Scientist: The site on this SWIM zinc finger family protein mixes basic side chains with acidic and hydrophobic ones, so a binder must repay the cost of stripping water from charged groups.

The target is: MHSLNPDLIDLFRAKTAQRGVDYFRRNKVISLELDDETGILSGQVKGSEGRVYLVDIELNPYPDDPAEDAVSGTCTCPIQFNCKHVCALMLRAEKHFGRGSN

The starting nanobody is: QVQLVESGGGLVQAGGSLRLSCAASESTFSRYDMGWFRQAPGPEREFVATIGRSGGITYYRNSVKGRFTISRDNAKNTVYLQMNNMKPEDTAVYYCAATEDFDDAEAKYYDYWGQGTQVTVSS

The two are predicted to dock like this:
Amino acid sequence: MHSLNPDLIDLFRAKTAQRGVDYFRRNKVISLELDDETGILSGQVKGSEGRVYLVDIELNPYPDDPAEDAVSGTCTCPIQFNCKHVCALMLRAEKHFGRGSN
Amino acid sequence: QVQLVESGGGLVQAGGSLRLSCAASESTFSRYDMGWFRQAPGPEREFVATIGRSGGITYYRNSVKGRFTISRDNAKNTVYLQMNNMKPEDTAVYYCAATEDFDDAEAKYYDYWGQGTQVTVSS
Repeated sequence: MHSLNPDLIDLFRAKTAQRGVDYFRRNKVISLELDDETGILSGQVKGSEGRVYLVDIELNPYPDDPAEDAVSGTCTCPIQFNCKHVCALMLRAEKHFGRGSN
Repeated sequence: QVQLVESGGGLVQAGGSLRLSCAASESTFSRYDMGWFRQAPGPEREFVATIGRSGGITYYRNSVKGRFTISRDNAKNTVYLQMNNMKPEDTAVYYCAATEDFDDAEAKYYDYWGQGTQVTVSS
């Protein structure tokens, strides 16, 4: 069993990461699905007033190019890319997939 | 660091209109998502409206939908709040706020704040 890289939050700006951790700890991530065929991680992140943001993350989009090994997440919020909602979904995925027994 | 200055506050009769402006000190204003918050007597600033950095996505507190309109002009580094059909419950100090990490309502996620402008709605 492989976990997500525990250093993934270091790919975000410091304030974005702090806010993503806060969203994750407040249980704002309400769904999580991995499409094994496409390698896309998808999820819903709850906002205020009943709003829900849709987040998609392409896992390992450039496995052989370190210059391209950045977070590649999209969100329906006004930031659109690598926002706190993307960070929160990554943290939820790390918790869900991140427990190796080996 | 961006500095924000609100203007346009004042006294208005119920049913009237008022337009607030918030001027930003930075040419990088277009990288910020913006919001208007207000504080009536009491401890907390409440969300009024937010607008994304491109201007195309807006969010409103339910009690102001249809009466208030947030807009922005990135060429002038300015965000506006048009307040129509005002009610006494709209009386508050109105604050402009900016963030690089968008949030749709929670003041704690906004990094830069103006000093506020008083709006008073008389019945």

Colleague: All structures and binding effects here are computed predictions, not laboratory measurements.

Scientist: The starting nanobody is our current lead. Is mutating it with Tyr59His/Asp103Pro deleterious?

Colleague: Yes, severely, in the prediction. Tyr59 in CDR2 rests against target Arg51 and Pro78, while Asp103 in CDR3 hydrogen-bonds to target Tyr23 and forms a salt bridge with Lys84. Histidine offers less surface and proline no charge, but neither can be blamed alone.

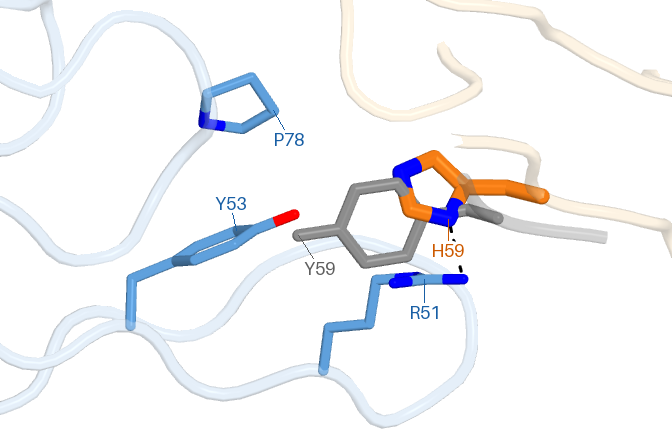
Tyr59His near target Arg51 and Pro78, with the old side chain gray, the new orange and target residues blue. Only one of the repeated predictions is pictured each time, with dashes for its possible hydrogen bonds; the text follows the consensus of the predictions, so the two can differ.

Scientist: Should Lys108Glu/Tyr109Asp go into affinity maturation?

Colleague: No; predicted binding falls sharply. In CDR3, Lys108 pairs with target Asp22, and Tyr109 lies against target Arg19 and Tyr23 while hydrogen-bonding to Asp22 and Arg26. The mutations remove the ring and add acids that Asp22 may repel.

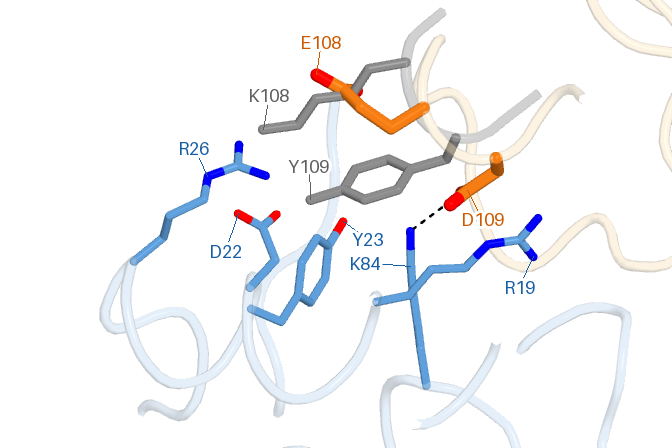
Lys108Glu/Tyr109Asp with target Arg19, Asp22, Tyr23 and Arg26.

Scientist: Does Asp101Glu/Asp104Tyr make a weaker binder?

Colleague: Yes, much weaker, as modelled. In CDR3, Asp101 bonds to target Thr16 and Arg19, and Asp104 hydrogen-bonds to target Ser48 and Tyr53. A longer acid and a bulky ring may not fit those polar contacts.

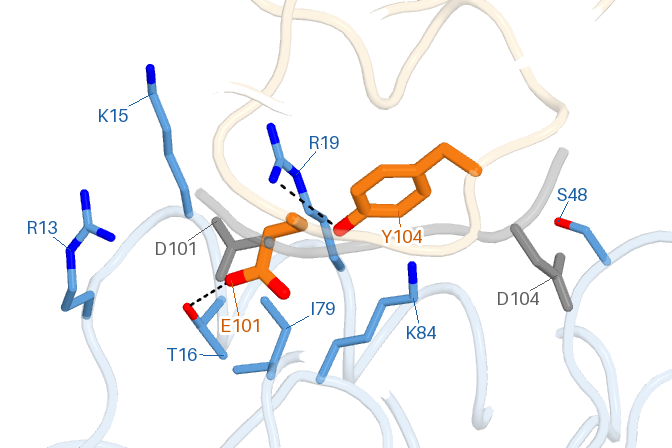
Asp101Glu/Asp104Tyr with target Thr16, Arg19 and Ser48.

Scientist: What consequence does Thr99Ala/Phe102Tyr have?

Colleague: Predicted binding becomes far weaker. Alanine removes the hydroxyl of CDR3's Thr99, which hydrogen-bonds to target Arg19. Phe102 sits on the target's hydrophobic loop residues Pro78 and Ile79, where an added hydroxyl could be costly to bury.

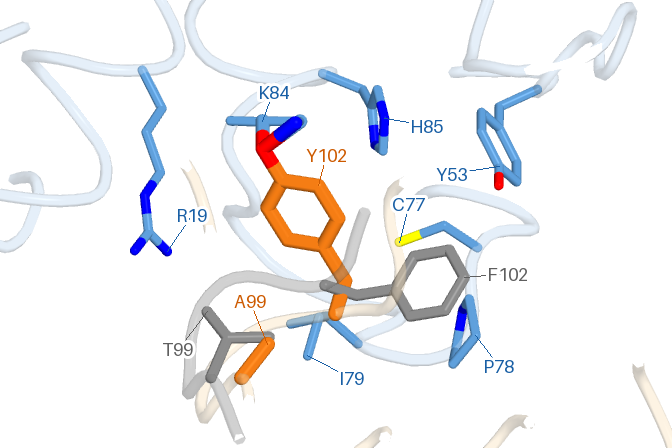
Thr99Ala/Phe102Tyr with target Arg19, Pro78 and Ile79.

Scientist: Would dropping Ile57Phe/Asp104Met mean missing a better binder?

Colleague: No; computed binding declines steeply. Ile57 in CDR2 touches target Pro78, where phenylalanine might crowd. Methionine is a poor substitute for Asp104's hydrogen bonding to target Ser48 and Tyr53.

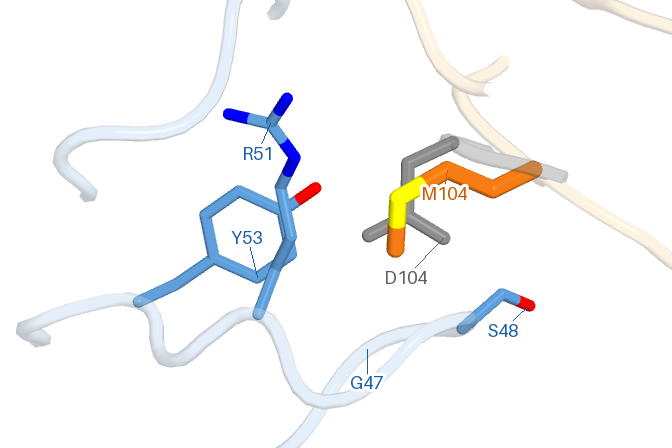
Asp104Met with target Ser48, Arg51 and Tyr53.

Scientist: Does Asp101Glu/Tyr109Phe retain less affinity than the current lead?

Colleague: Yes, it is predicted to retain less. Glu101 keeps a hydrogen bond to target Thr16 and reaches the Lys84 backbone, but loses the Arg19 salt bridge. Phe109 still lies against target Arg19 and Tyr23, without the hydrogen bonds to Asp22 and Arg26. Those losses plausibly outweigh the gains.

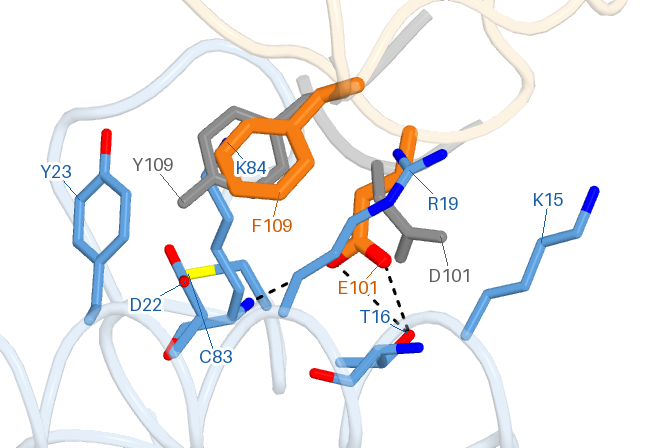
Asp101Glu/Tyr109Phe with target Thr16, Arg19, Asp22 and Lys84.

Scientist: Is Tyr59Trp/Asp111Val deleterious?

Colleague: Yes, strongly so in the model. Valine cannot make the salt bridges from CDR3's Asp111 to target Lys15 and Arg19, and tryptophan may be too large beside target Arg51 and Pro78.

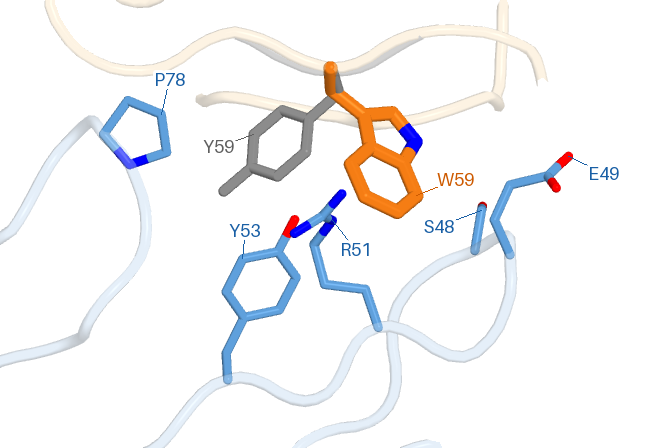
Tyr59Trp overlaid on the earlier design's pose, near target Arg51 and Pro78.

Scientist: Should Asp101Thr/Asp111Glu go forward?

Colleague: No; it is predicted to undermine binding. Threonine removes the charge that Asp101 offers target Arg19. Glu111 remains acidic, but its length may suit target Lys15 and Arg19 less well. The variant has no reliable placement, so this is inference.

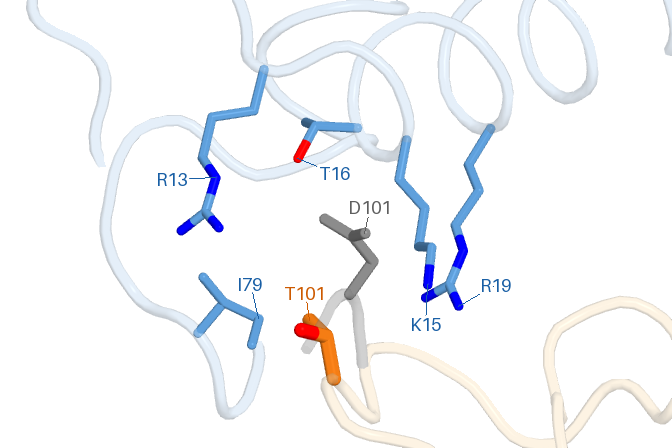
Asp101Thr with target Lys15, Thr16 and Arg19.

Scientist: I wonder whether Asp104Thr/Asp111Ser weakens the binder.

Colleague: Yes, greatly, by prediction. Both acids become small neutral alcohols, which probably cannot reproduce Asp104's hydrogen bonds around target Ser48 or Asp111's attraction to the target's basic helix.

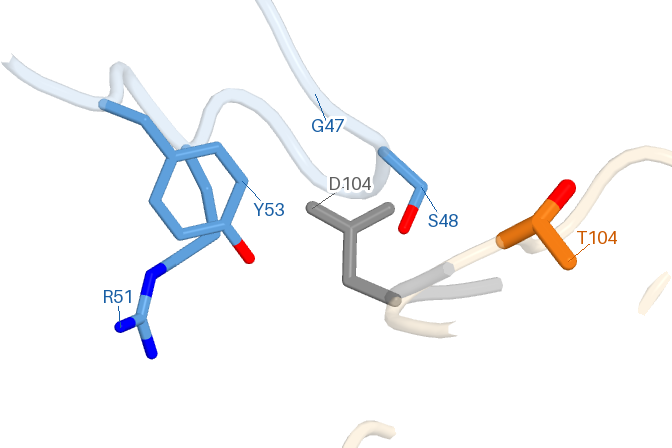
Asp104Thr with target Ser48, Arg51 and Tyr53.

Scientist: What does Phe102Gln/Lys108His do to binding?

Colleague: It is expected to become much weaker. Glutamine puts a polar amide where a ring covered target Pro78 and Ile79. Mostly neutral histidine might ease Lys108's repulsion from target Arg26, but would sacrifice the salt bridge to Asp22.

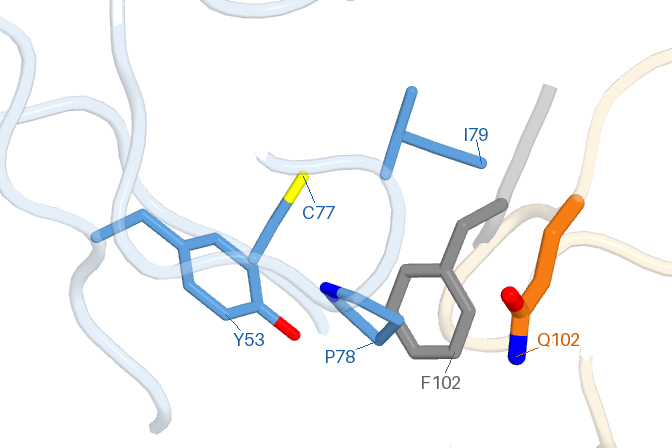
Phe102Gln with target Pro78 and Ile79.

Scientist: If I set Asp104Gly/Tyr109Phe aside, do I miss a better binder?

Colleague: No; modelled binding drops heavily. Glycine removes the side chain facing target Ser48 and may loosen CDR3, while phenylalanine again lacks the hydroxyl for target Asp22 and Arg26. The starting nanobody remains the current lead.

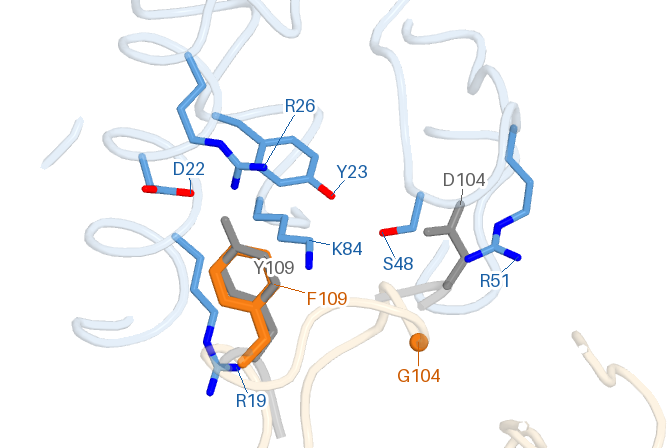
Asp104Gly/Tyr109Phe with target Asp22, Arg26 and Ser48.

Scientist: Does Asp103Pro/Ala105Pro retain less affinity than the current lead?

Colleague: No, it is predicted to hold far more, and becomes the current lead. Pro103 trades contacts with target Tyr23 and Lys84 for packing against Ile79, while Pro105 only grazes target Ser48 and Lys84. The prolines may stiffen CDR3 in a favorable shape.

The pose also shifts. Binder Asp104 now pairs with target Arg19 and Lys84, Ile57 reaches target Ile79, and framework Arg61 pairs with target Glu49. In exchange, binder Glu100 loses its salt bridge to target Arg13, and binder Arg53 comes near that same positive charge. Since Asp103Pro fares badly alongside Tyr59His, its effect appears to depend on its partner, and neither proline earns sole credit.

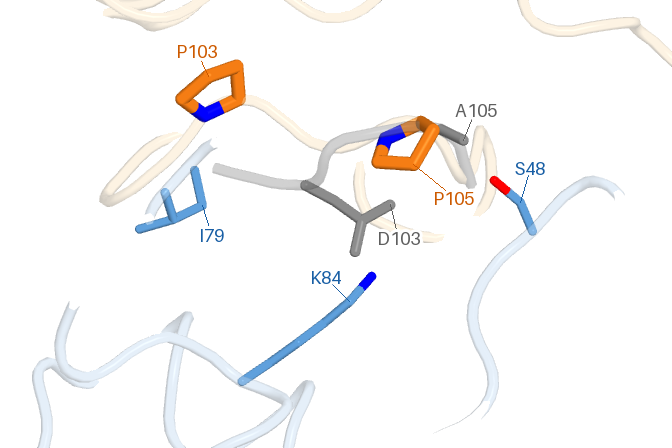
Asp103Pro/Ala105Pro with target Ser48, Ile79 and Lys84, the old binder overlaid on the new pose.

Scientist: On this current lead, is Tyr59Phe/Asp104Tyr deleterious?

Colleague: Yes, the predicted loss is large. Phenylalanine could preserve Tyr59's packing against target Pro78 and Ile79, so losing Asp104's salt bridges to target Arg19 and Lys84 seems the likelier cause, though this round cannot separate them.

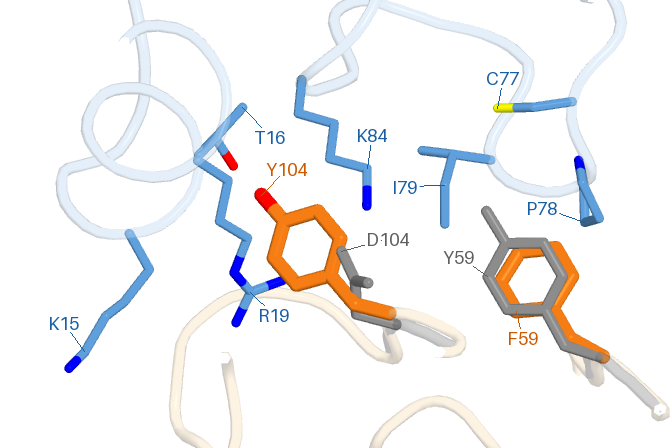
Tyr59Phe/Asp104Tyr overlaid on the earlier pose, with target Arg19, Pro78 and Lys84.

Scientist: Should Asp101Gly/Asp104Val go into affinity maturation?

Colleague: No; it badly undermines computed binding. Asp101 now hydrogen-bonds to the backbone of target Lys15 and Thr16, and glycine has no side chain to do so. Valine also removes the charge facing target Arg19 and Lys84.

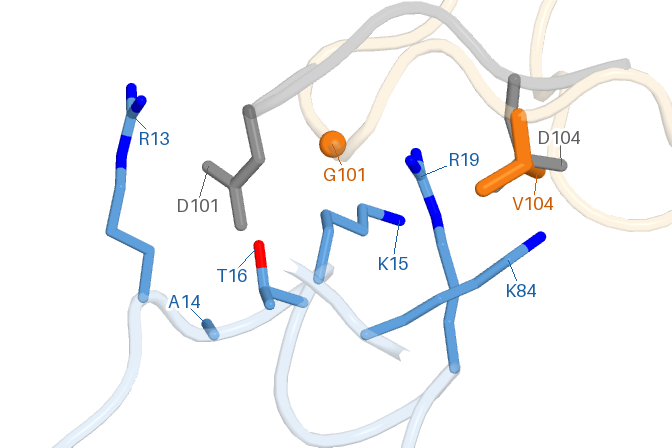
Asp101Gly/Asp104Val overlaid on the earlier pose, with target Lys15, Thr16, Arg19 and Lys84.

Scientist: Does Tyr59Ser/Asp111Ala make a weaker binder?

Colleague: Yes, far weaker in the prediction. Serine lacks the ring that covers target Pro78 and Ile79, and alanine cannot keep Asp111's salt bridge to target Lys15.

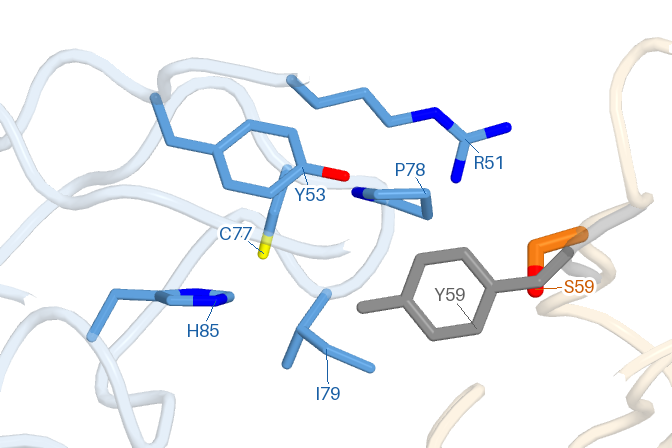
Tyr59Ser overlaid on the earlier pose, near target Pro78 and Ile79.

Scientist: What consequence does Arg53Asn/Asp101Glu have?

Colleague: Predicted binding becomes stronger, making this the current lead. Asn53 in CDR2 makes no lasting contact, but removes a positive charge near target Arg13. Glu101 keeps the bonds to the target's Lys15 and Thr16 backbone, adding Ala14's backbone and Thr16's side chain. Binder Glu100 and Phe102 also gain packing against target Lys15 and Thr16, respectively.

Less repulsion and longer reach could both contribute. Asp101Glu appears in losing pairs on the starting nanobody, so any benefit from it may require the shifted pose.

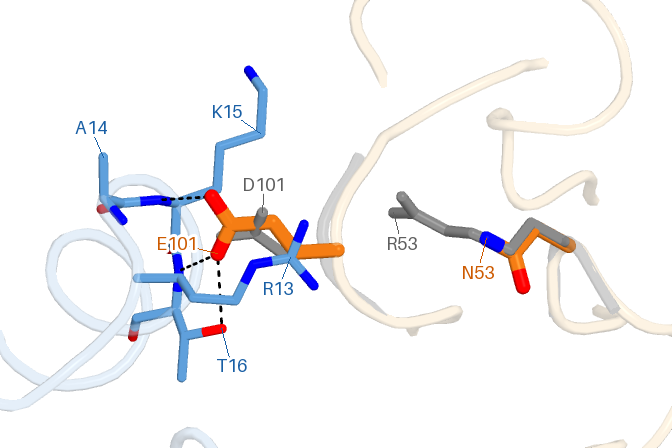
Arg53Asn/Asp101Glu with target Arg13, Ala14, Lys15 and Thr16.

Scientist: Would leaving out Asn53Trp/Glu101Asn mean missing a better binder?

Colleague: No; expected binding declines sharply. Asparagine is shorter than Glu101 and neutral, so it probably cannot sustain the hydrogen bonds to target Ala14, Lys15 and Thr16. Tryptophan may also crowd target Arg13.

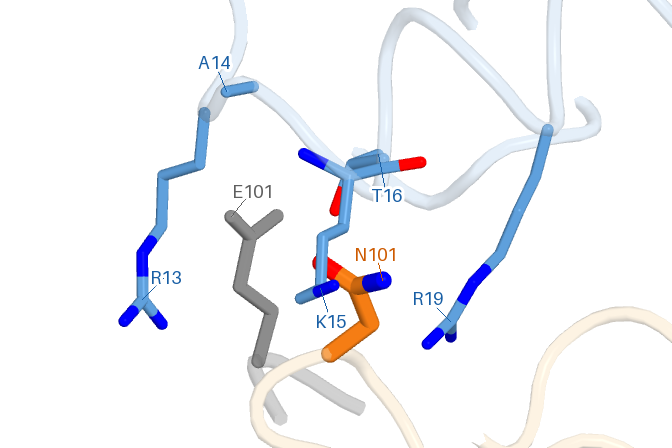
Glu101Asn overlaid on the earlier pose, with target Ala14, Lys15 and Thr16.

Scientist: Which design comes out best overall?

Colleague: The one carrying Arg53Asn/Asp101Glu/Asp103Pro/Ala105Pro, which has a confidently modelled interface and is predicted to bind far better than the start.

Its sequence is: QVQLVESGGGLVQAGGSLRLSCAASESTFSRYDMGWFRQAPGPEREFVATIGNSGGITYYRNSVKGRFTISRDNAKNTVYLQMNNMKPEDTAVYYCAATEEFPDPEAKYYDYWGQGTQVTVSS

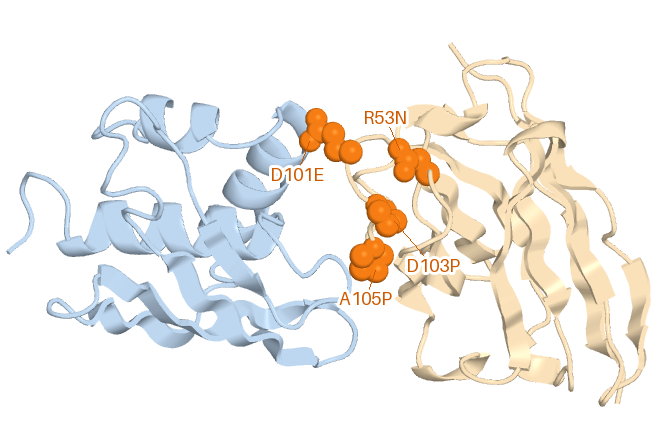
The final complex, target pale blue and binder pale orange, with side chains that differ from the start as orange spheres.

Scientist: What does this target want from a binder?

Colleague: The predictions favor an acidic CDR3 against the target's basic surface: Glu101 at the backbone of target Ala14 to Thr16, Asp104 between target Arg19 and Lys84, Glu106 at target Arg26, and Asp111 at target Lys15. Binder Lys108 and the Tyr109 hydroxyl complement target Asp22, as binder Arg61 does target Glu49.

They also favor hydrophobic cover over the target's Pro78 and Ile79 patch, supplied by binder Ile57, Tyr59, Phe102 and Pro103, with Pro105 alongside and a small neutral residue at binder position 53.

They disfavor neutralizing binder positions 101, 104 or 111, altering the contacting aromatic rings, and probably placing positive charge near target Arg13. Because every round pairs mutations, these preferences for individual positions remain inferences.